The binder covers a mostly helical surface of phosphoribosyl-ATP pyrophosphatase, where methionines and a tryptophan lie among acidic side chains, a loop arginine and exposed backbone groups. The binder is an antibody Fv, with VH and VL each numbered sequentially along the chain shown. Its residues carry a chain label, and unlabelled residues are the target's. Every structure and effect on binding described here comes from computational prediction, not measurement.

Target: MTEPLDPLMRLMQTLAERAETRPSGSYTTKLMEGGAAKIGQKVREEAEELIEAALETGDTGRAHFVYEAADLVYHTLVLLAWKGVDLTEVAAELARREGTSGLVEKASRKTNHNSSEK

Starting antibody, our first working design: VH: EVQLVESGGGLIQPGGSLRLSCVVSGFAIMFNGASWIRQAPGKGLEWVSVIFVLGGTYYADSVKGRFTISRDSSQNTLYLQMNSLRAEDTAVYYCARTQPMREAWGQGTLVTVSS VL: DIQMTQSPSPLSASVGDRVTITCQASQDISNRLNWYQQKPGKAPKLLIHDASSLQAGVPSRFSGSGSGTDFTFTISSLQPEDIATYYCQQAYSNTRTFGGGTKVEIK

Computed backbone of the complex, before any changes:
């Protein structure tokens, strides 16, 4: 393991492949066969569980919160894979929002280097 | 904008070899399966090969043992190595993203195998 | 490999006709069947995936049905711009075979 986000990248690749190969009997295949409606239901459920876990305290509460956050991320990635959207597209949109602030500032204020180094 | 651009086609004698390239932009091949599909002049579509996201490769029976699909994720490029070419391999070769929600095709590159 | 048999080939029909193309798989492929349209000189275009799911932007006169081994593609009212060759493709196995194609012409 060289980077903290490497498991996220590997998970995205696994889900992207499953969207294409649809292995019989897999949980992922069942979700994808239900499309946006079924996957979206799971995303809503996991979001509620994450919010509830945010109110828990102590080490146990923290561990539960991380667990629910991972579940929400997982099902969000399932929806991306079903739609055929990869993480580079999401990353590009987030980067565009930084650039959009820079573009708006160029149109209405003096030109500066963007904070794109971050 | 999604683009797939094939190159490497040409005229070759039977028994020869060619390597086709498909340079991809607008999506990352590390997250997407990609295929080669061919079409002989005046004929139908024939699936040739696929490489899935985790690197698994599969081939049509007609090309097994002679063709090898591969990719270079750092260059976002798909390849097809074609060995022991035969006259019946003459076709336009397309590369394509195989995800049905986001399918895309290249323009094709012509391979002609003739004495 | 899973073999896909398309019929009829070719097909002639009049504008406004209901056109039906069938595709038969050599084994059960669940609903994992795609339909493509190819016009002369152009790359194929996916119209329907998973037997019946219409791609965005595809006119509603196109439809697909079926499961298992027998699949049907229908154009409810043939238009002049629908002159093309249509192909089915199974996506059940990793060896993604195509049917032989059906050329649709206007009488």
């Amino acid at each position: 393991m060289t980077e903290p986000l490497d498991p996220l990248m590997r998970l995205m690749q696994t889900l992207a492949e499953r969207a294409e190969t649809r292995p019989s009997g897999s949980y992922t295949t069942k979700l994808m066969e239900g499309g946006a409606a079924k996957i979206g239901q799971k995303v809503r459920e996991e979001a509620e569980e994450l919010i509830e876990a945010a109110l828990e305290t102590g080490d146990t509460g923290r561990a539960h919160f991380v667990y629910e956050a991972a579940d929400l991320v997982y099902h969000t990635l399932v929806l991306l894979a079903w739609k055929g959207v990869d993480l580079t597209e999401v990353a590009a949109e987030l980067a565009r929002r930084e650039g959009t602030s820079g573009l708006v500032e160029k149109a209405s204020r003096k030109t500066n280097h963007n904070s794109s180094e971050k | 904008e999604v683009q797939l651009v094939e190159s490497g086609g040409g005229l070759i004698q039977p028994g020869g070899s060619l390597r086709l390239s498909c340079v991809v932009s607008g999506f990352a091949i590390m997250f997407n399966g990609a295929s080669w599909i061919r079409q002989a002049p005046g004929k139908g579509l024939e699936w040739v090969s696929v490489i899935f996201v985790l690197g698994g490769t599969y081939y049509a029976d007609s090309v097994k043992g002679r063709f090898t699909i591969s990719r270079d994720s750092s260059q976002n490029t798909l390849y097809l190595q074609m060995n022991s070419l035969r006259a019946e391999d003459t076709a336009v070769y397309y590369c394509a993203r195989t995800q049905p929600m986001r399918e895309a095709w290249g323009q094709g590159t012509l391979v002609t195998v003739s004495s | 490999d899973i073999q896909m048999t398309q019929s009829p080939s070719p097909l002639s029909a009049s504008v406004g006709d209901r056109v039906t193309i069938t595709c038969q798989a050599s084994q059960d492929i669940s609903n994992r069947l795609n339909w493509y349209q190819q016009k002369p000189g152009k790359a194929p275009k996916l119209l329907i995936h998973d037997a019946s799911s219409l791609q965005a932007g595809v006119p509603s006169r196109f439809s697909g049905s079926g499961s298992g081994t027998d699949f049907t593609f229908t154009i409810s009212s043939l238009q002049p711009e629908d002159i093309a060759t249509y192909y089915c493709q199974q996506a059940y196995s990793n060896t993604r075979t195509f049917g032989g194609g059906t050329k649709v012409e206007i009488k």

## Variant 1: Two phenylalanines

VH F31H + VH F52I replaces two rings, the first resting on M9, M12, Q13, D86 and T88, the second on E17, E20 and T21. Predicted binding verdict: worsened. No reliable pose emerges, though polar histidine may suit the methionine patch poorly.

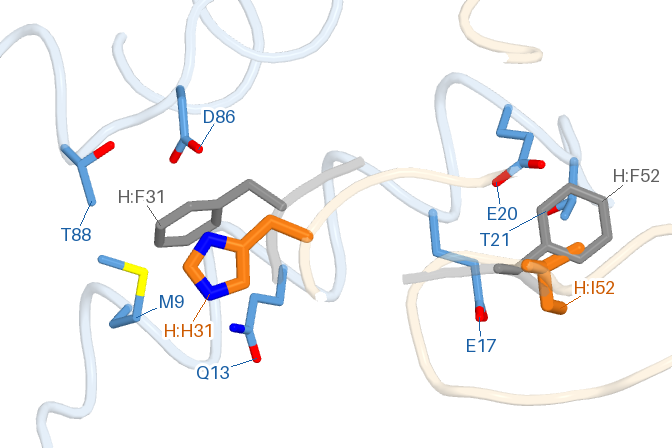
VH F31H + VH F52I, with old side chains gray, new ones orange, and target residues including M9, Q13 and E17 blue. Each close-up shows one of several predicted models, with close polar atoms joined by dashes; the text goes by what most predictions agree on, which may be fewer bonds.

## Variant 2: Three aromatics

VH F31Y + VH F52P + VL Y92D alters the same rings and a tyrosine that grazes T21. These replacements sharply reduce predicted affinity. The pose is uncertain, but proline could distort CDR-H2.

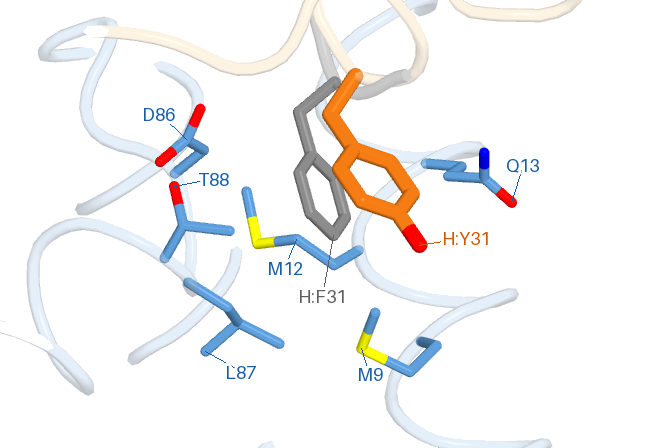
VH F31Y, overlaid on the earlier pose, near M9, M12 and D86.

## Variant 3: Around R22

VL R32W + VL D50W removes an arginine that lies against R22 and hydrogen-bonds to the E20 backbone, and an aspartate salt-bridged to R22. Of the two designs, the better predicted binder is the working design, by far. The variant cannot be placed reliably; two bulky rings probably fit this charged site badly.

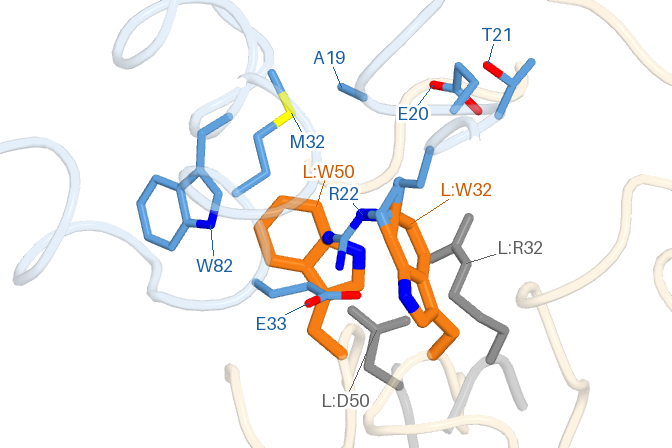
VL R32W + VL D50W near E20 and R22.

## Variant 4: Beside D86 and W82

VH N32A + VH M101W changes an asparagine hydrogen-bonded to D86 and a methionine lying on W82 and K83. In the model, this renders the binder far less sticky. Tryptophan may be too large here, though there is no dependable pose to confirm it.

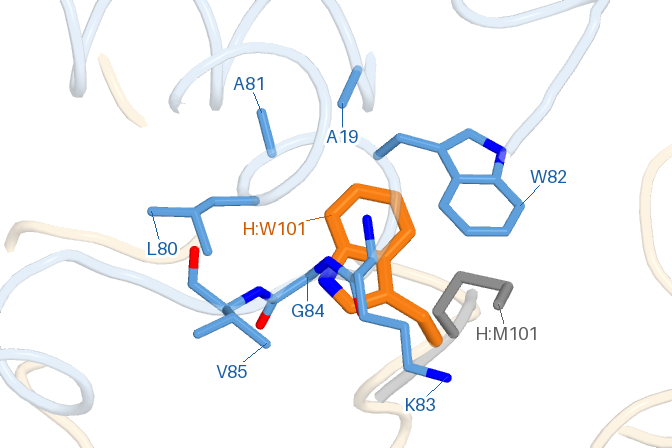
VH M101W, overlaid on the earlier pose, near W82 and K83.

## Variant 5: Two salt bridges

In VH A28P + VH R102L + VL D50F, the original alanine skims D86 and T88, the arginine holds G84 and pairs with E89, and the aspartate pairs with R22. We'd expect binding to be much weaker than the working design's. The pose is unresolved, but removing both charged partners is a plausible cause.

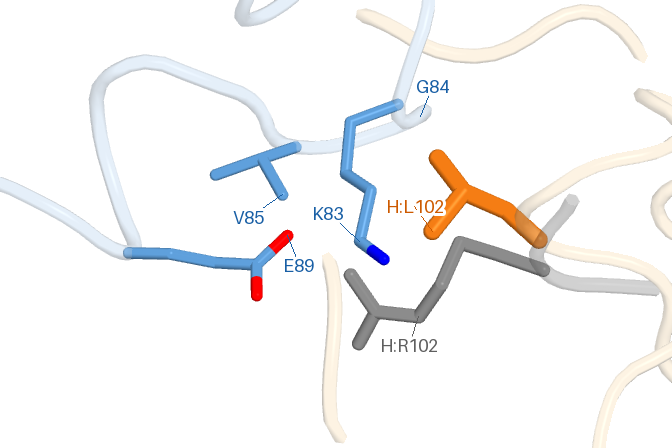
VH R102L, overlaid on the earlier pose, near G84 and E89.

## Variant 6: Added charges

VH G33E + VH G55R + VH Q99E replaces a glycine whose backbone bonds to E20, another grazing E17, and a glutamine that touches G84 and bonds to the A81 backbone. Per the model, this probably lowers affinity greatly. No convincing pose results, perhaps because the new glutamates repel E20.

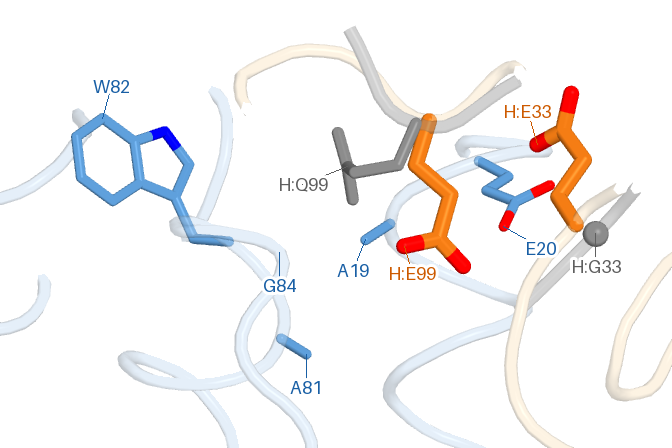
VH Q99E + VH G33E, overlaid on the earlier pose, near E20, A81 and G84.

## Variant 7: Leucine and arginine

VH F52L + VL S30R changes the ring over E17, E20 and T21, and a serine with no lasting contact. Predicted binding verdict: improved. This becomes the working design.

Leucine still covers E17 and T21. The arginine lies along S24, hydrogen-bonds to it and the R22 backbone, and forms a salt bridge with E33. Elsewhere, VL R96 trades its bond to the E20 backbone for a salt bridge, while VH G33 and VH Q99 lose hydrogen bonds. The arginine's long reach may explain the gain, but neither replacement is tested alone.

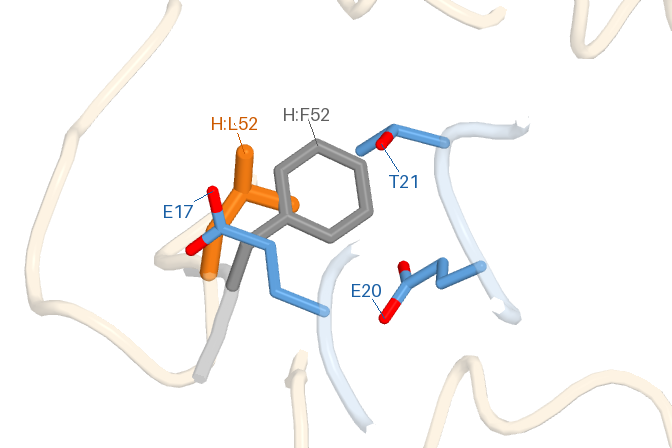
VH F52L near E17, E20 and T21.

## Variant 8: Side-chain lengths

VH L54V + VH T98G + VL D50E alters a leucine on Q13, T14 and E17, a threonine hydrogen-bonded to E20, and the partner of R22. The combination is about neutral for predicted affinity and is not kept. Valine retains Q13 and the backbone bond to E17, and glutamate still pairs with R22. Glycine hardly reaches E20, but VH G33 regains its bond there, possibly compensating.

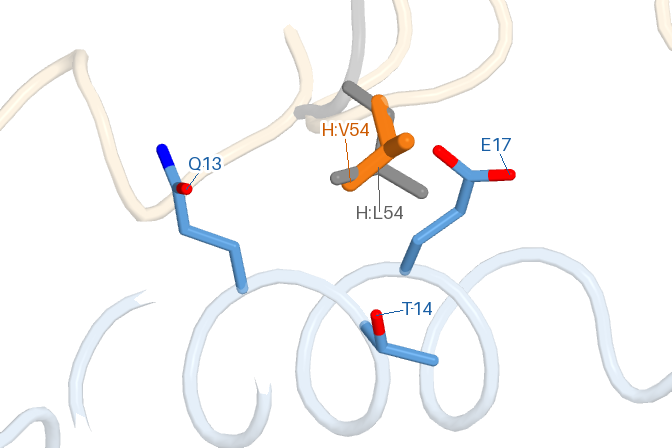
VH L54V near Q13, T14 and E17.

## Variant 9: Along E17

VH L52F + VH L54I + VL D50E replaces both leucines lying on E17 and again lengthens the partner of R22. Of the two designs, the working design is predicted to bind far better. No trustworthy pose is available. Since the glutamate is tolerated in variant 8, suspicion falls on the CDR-H2 pair.

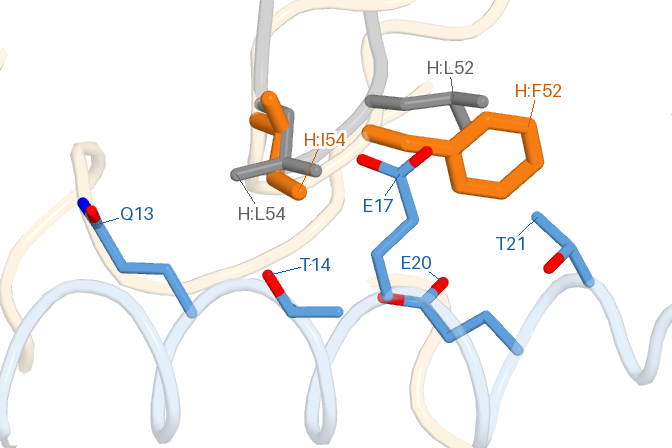
VH L54I + VH L52F near T14, E17 and T21.

## Variant 10: Around E20

VH T98N + VL Y92W + VL R96F changes the threonine bonded to E20, a tyrosine brushing T21 and S24, and the arginine salt-bridged to E20. The modelled binder becomes less sticky. Tryptophan adds no contact, asparagine only skims E20, and phenylalanine disengages, while VL R30 loses its bonds to R22 and E33. The lost polar contacts likely contribute.

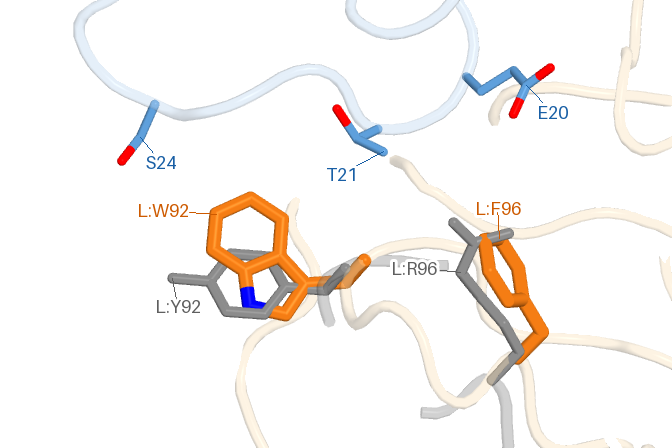
VL Y92W + VL R96F near E20, T21 and S24.

## Variant 11: Similar side chains

VH N32S + VL R30K + VL T95V replaces the asparagine bonded to D86, the arginine spanning R22, S24 and E33, and a threonine without stable contact. We'd expect binding on par with the working design, which stays. Serine gives up D86, and neither lysine nor valine engages steadily. VH G33 and VH Q99 recover their hydrogen bonds, which may offset the losses.

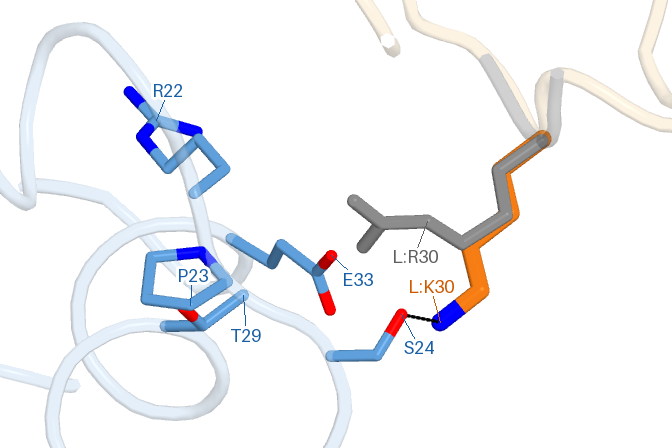
VL R30K near R22, S24 and E33.

## Variant 12: The CDR-H3 tip

VH P100K + VH M101F changes a proline with no lasting contact and the methionine on W82 and K83. Per the model, affinity probably falls steeply. The pose is uncertain. Losing proline may loosen the loop, or an aromatic ring may fit poorly, as suspected in variant 4.

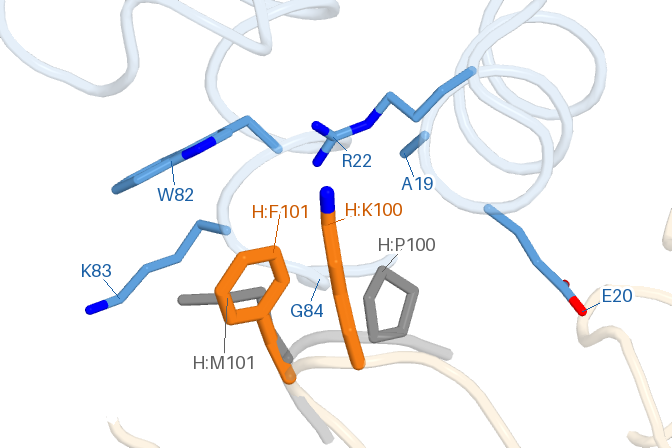
VH M101F + VH P100K, overlaid on the earlier pose, near E20, W82 and K83.

## Variant 13: Branching and flexibility

VH L54I + VH P100G alters the leucine on Q13, T14 and E17, and the same proline. Computed binding verdict: worsened. Isoleucine keeps T14 and E17 but leaves Q13. Its different branching or glycine's flexibility could be responsible.

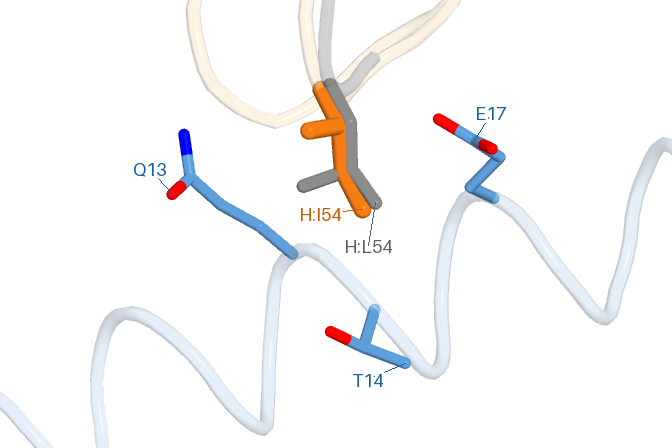
VH L54I near Q13, T14 and E17.

## Variant 14: The CDR-L1 arginines

VH Q99N + VL R30E + VL R32H replaces the glutamine on G84, the arginine reaching S24 and E33, and the arginine against E20 and R22. These replacements reduce predicted affinity. Asparagine shifts to E20, glutamate bonds only to S24, and histidine bonds to R22. Salt bridges to E33 and, from VL R96, to E20 disappear, suggesting poorer charge matching.

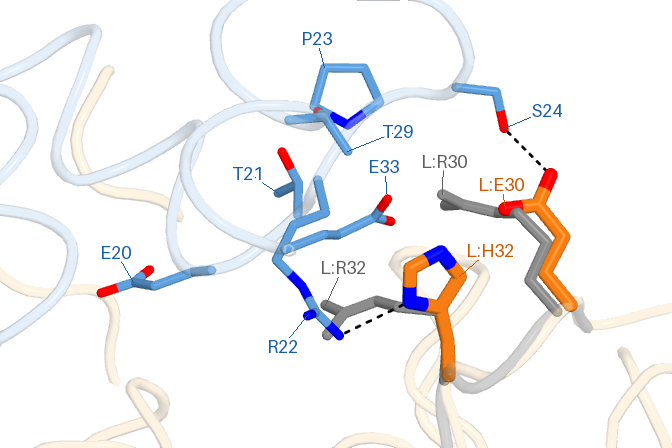
VL R30E + VL R32H near R22, S24 and E33.

## Variant 15: Beside G84

VH Q99H + VL S52T changes the glutamine on G84 and a serine with no steady partner. Of the two designs, the better predicted binder is the variant, which becomes the working design.

Histidine fits against A19 and G84 and hydrogen-bonds to the A81 backbone, while threonine remains unengaged. VH G33 bonds to E20 and VH R97 to the G84 backbone, although VL R96 loses its salt bridge. A compact ring that both packs and bonds plausibly suits this site, but its effect is not isolated.

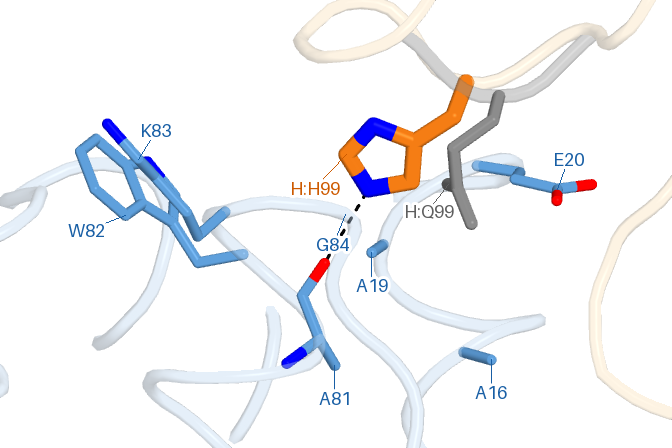
VH Q99H near A19, A81 and G84.

## Variant 16: Glutamine and valine

VH T98Q + VL R30V replaces the threonine bonded to E20 and the arginine spanning R22, S24 and E33. In the prediction, this leaves the binder less sticky. Neither new residue holds a contact. Variants 8 and 11 tolerate similar losses separately, so the cost may come from combining them with little compensation.

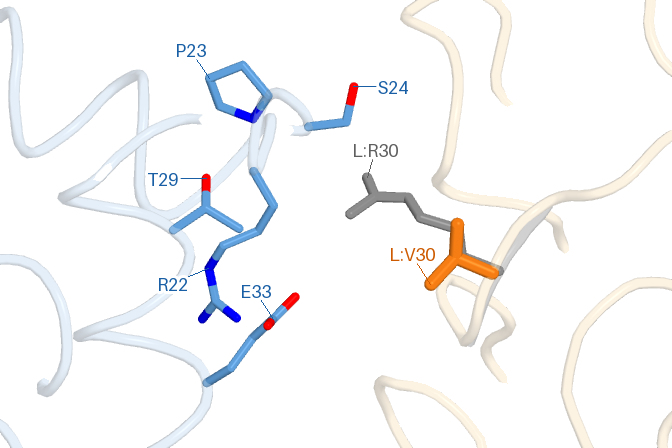
VL R30V near R22, S24 and E33.

## Variant 17: Aliphatic side chains

VH N32A + VH T98A + VH M101I removes the side chains bonded to D86 and E20 and replaces the methionine on W82 and K83. We'd expect stronger binding than the working design's, and all three are carried forward.

Both alanines merely brush E20, and isoleucine rests on W82. New hydrogen bonds join the VH V53 backbone to E17 and VH H99 to the G84 backbone. Compact side chains may let the loops settle better. VH N32A also appears in variant 4, making the tryptophan the likelier problem there.

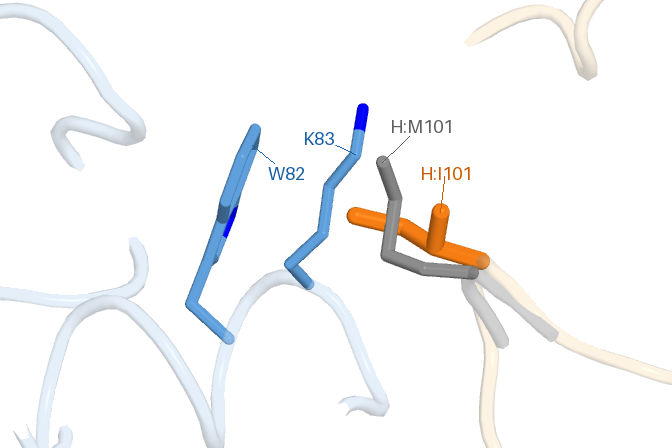
VH M101I near W82 and K83.

## Variant 18: CDR-L3

VL N94D + VL R96S changes an asparagine grazing T21 and the arginine now bonded to the E20 backbone. Per the model, this probably lowers affinity severely. Neither replacement engages, and VL R30 loses its bridge to E33. A more negative loop likely sits poorly beside E20.

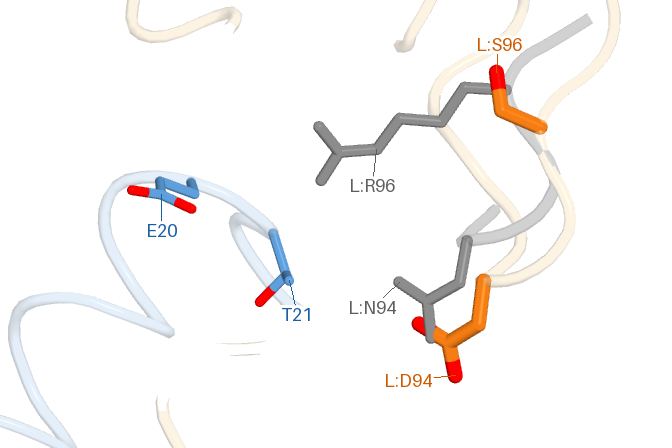
VL R96S + VL N94D near E20 and T21.

## What the target wants

The best design is variant 17, predicted to bind far better than the start, with moderate confidence in its interface. It carries VH N32A + F52L + T98A + Q99H + M101I and VL S30R + S52T.

Final sequence: VH: EVQLVESGGGLIQPGGSLRLSCVVSGFAIMFAGASWIRQAPGKGLEWVSVILVLGGTYYADSVKGRFTISRDSSQNTLYLQMNSLRAEDTAVYYCARAHPIREAWGQGTLVTVSS VL: DIQMTQSPSPLSASVGDRVTITCQASQDIRNRLNWYQQKPGKAPKLLIHDATSLQAGVPSRFSGSGSGTDFTFTISSLQPEDIATYYCQQAYSNTRTFGGGTKVEIK

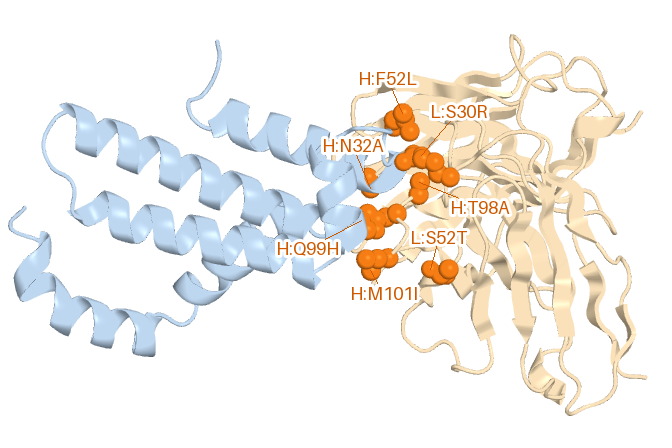
The final complex, with the target pale blue, the binder pale orange and side chains changed from the start as orange spheres.

Because replacements come in groups, preferences at single positions are inferences. The predictions favor hydrophobic cover for the helix running from M9 to T21: VH F31 over the methionines, with VH L52, VH V53 and VH L54 around E17. In CDR-H3, they favor a small residue at VH 98, histidine at VH 99 against the exposed backbone, proline at VH 100 and an aliphatic side chain at VH 101 on W82.

Around this core they favor matched charges: VH R102 with E89, VL R96 near E20, an acid at VL 50 for R22 and, less strictly, VL R30 toward E33. The side-chain hydrogen bonds at VH 32 and VH 98 appear dispensable. The predictions argue against aromatics at VH 101 or VL 50, more polar rings at VH 31, and added negative charge near E20 or E33.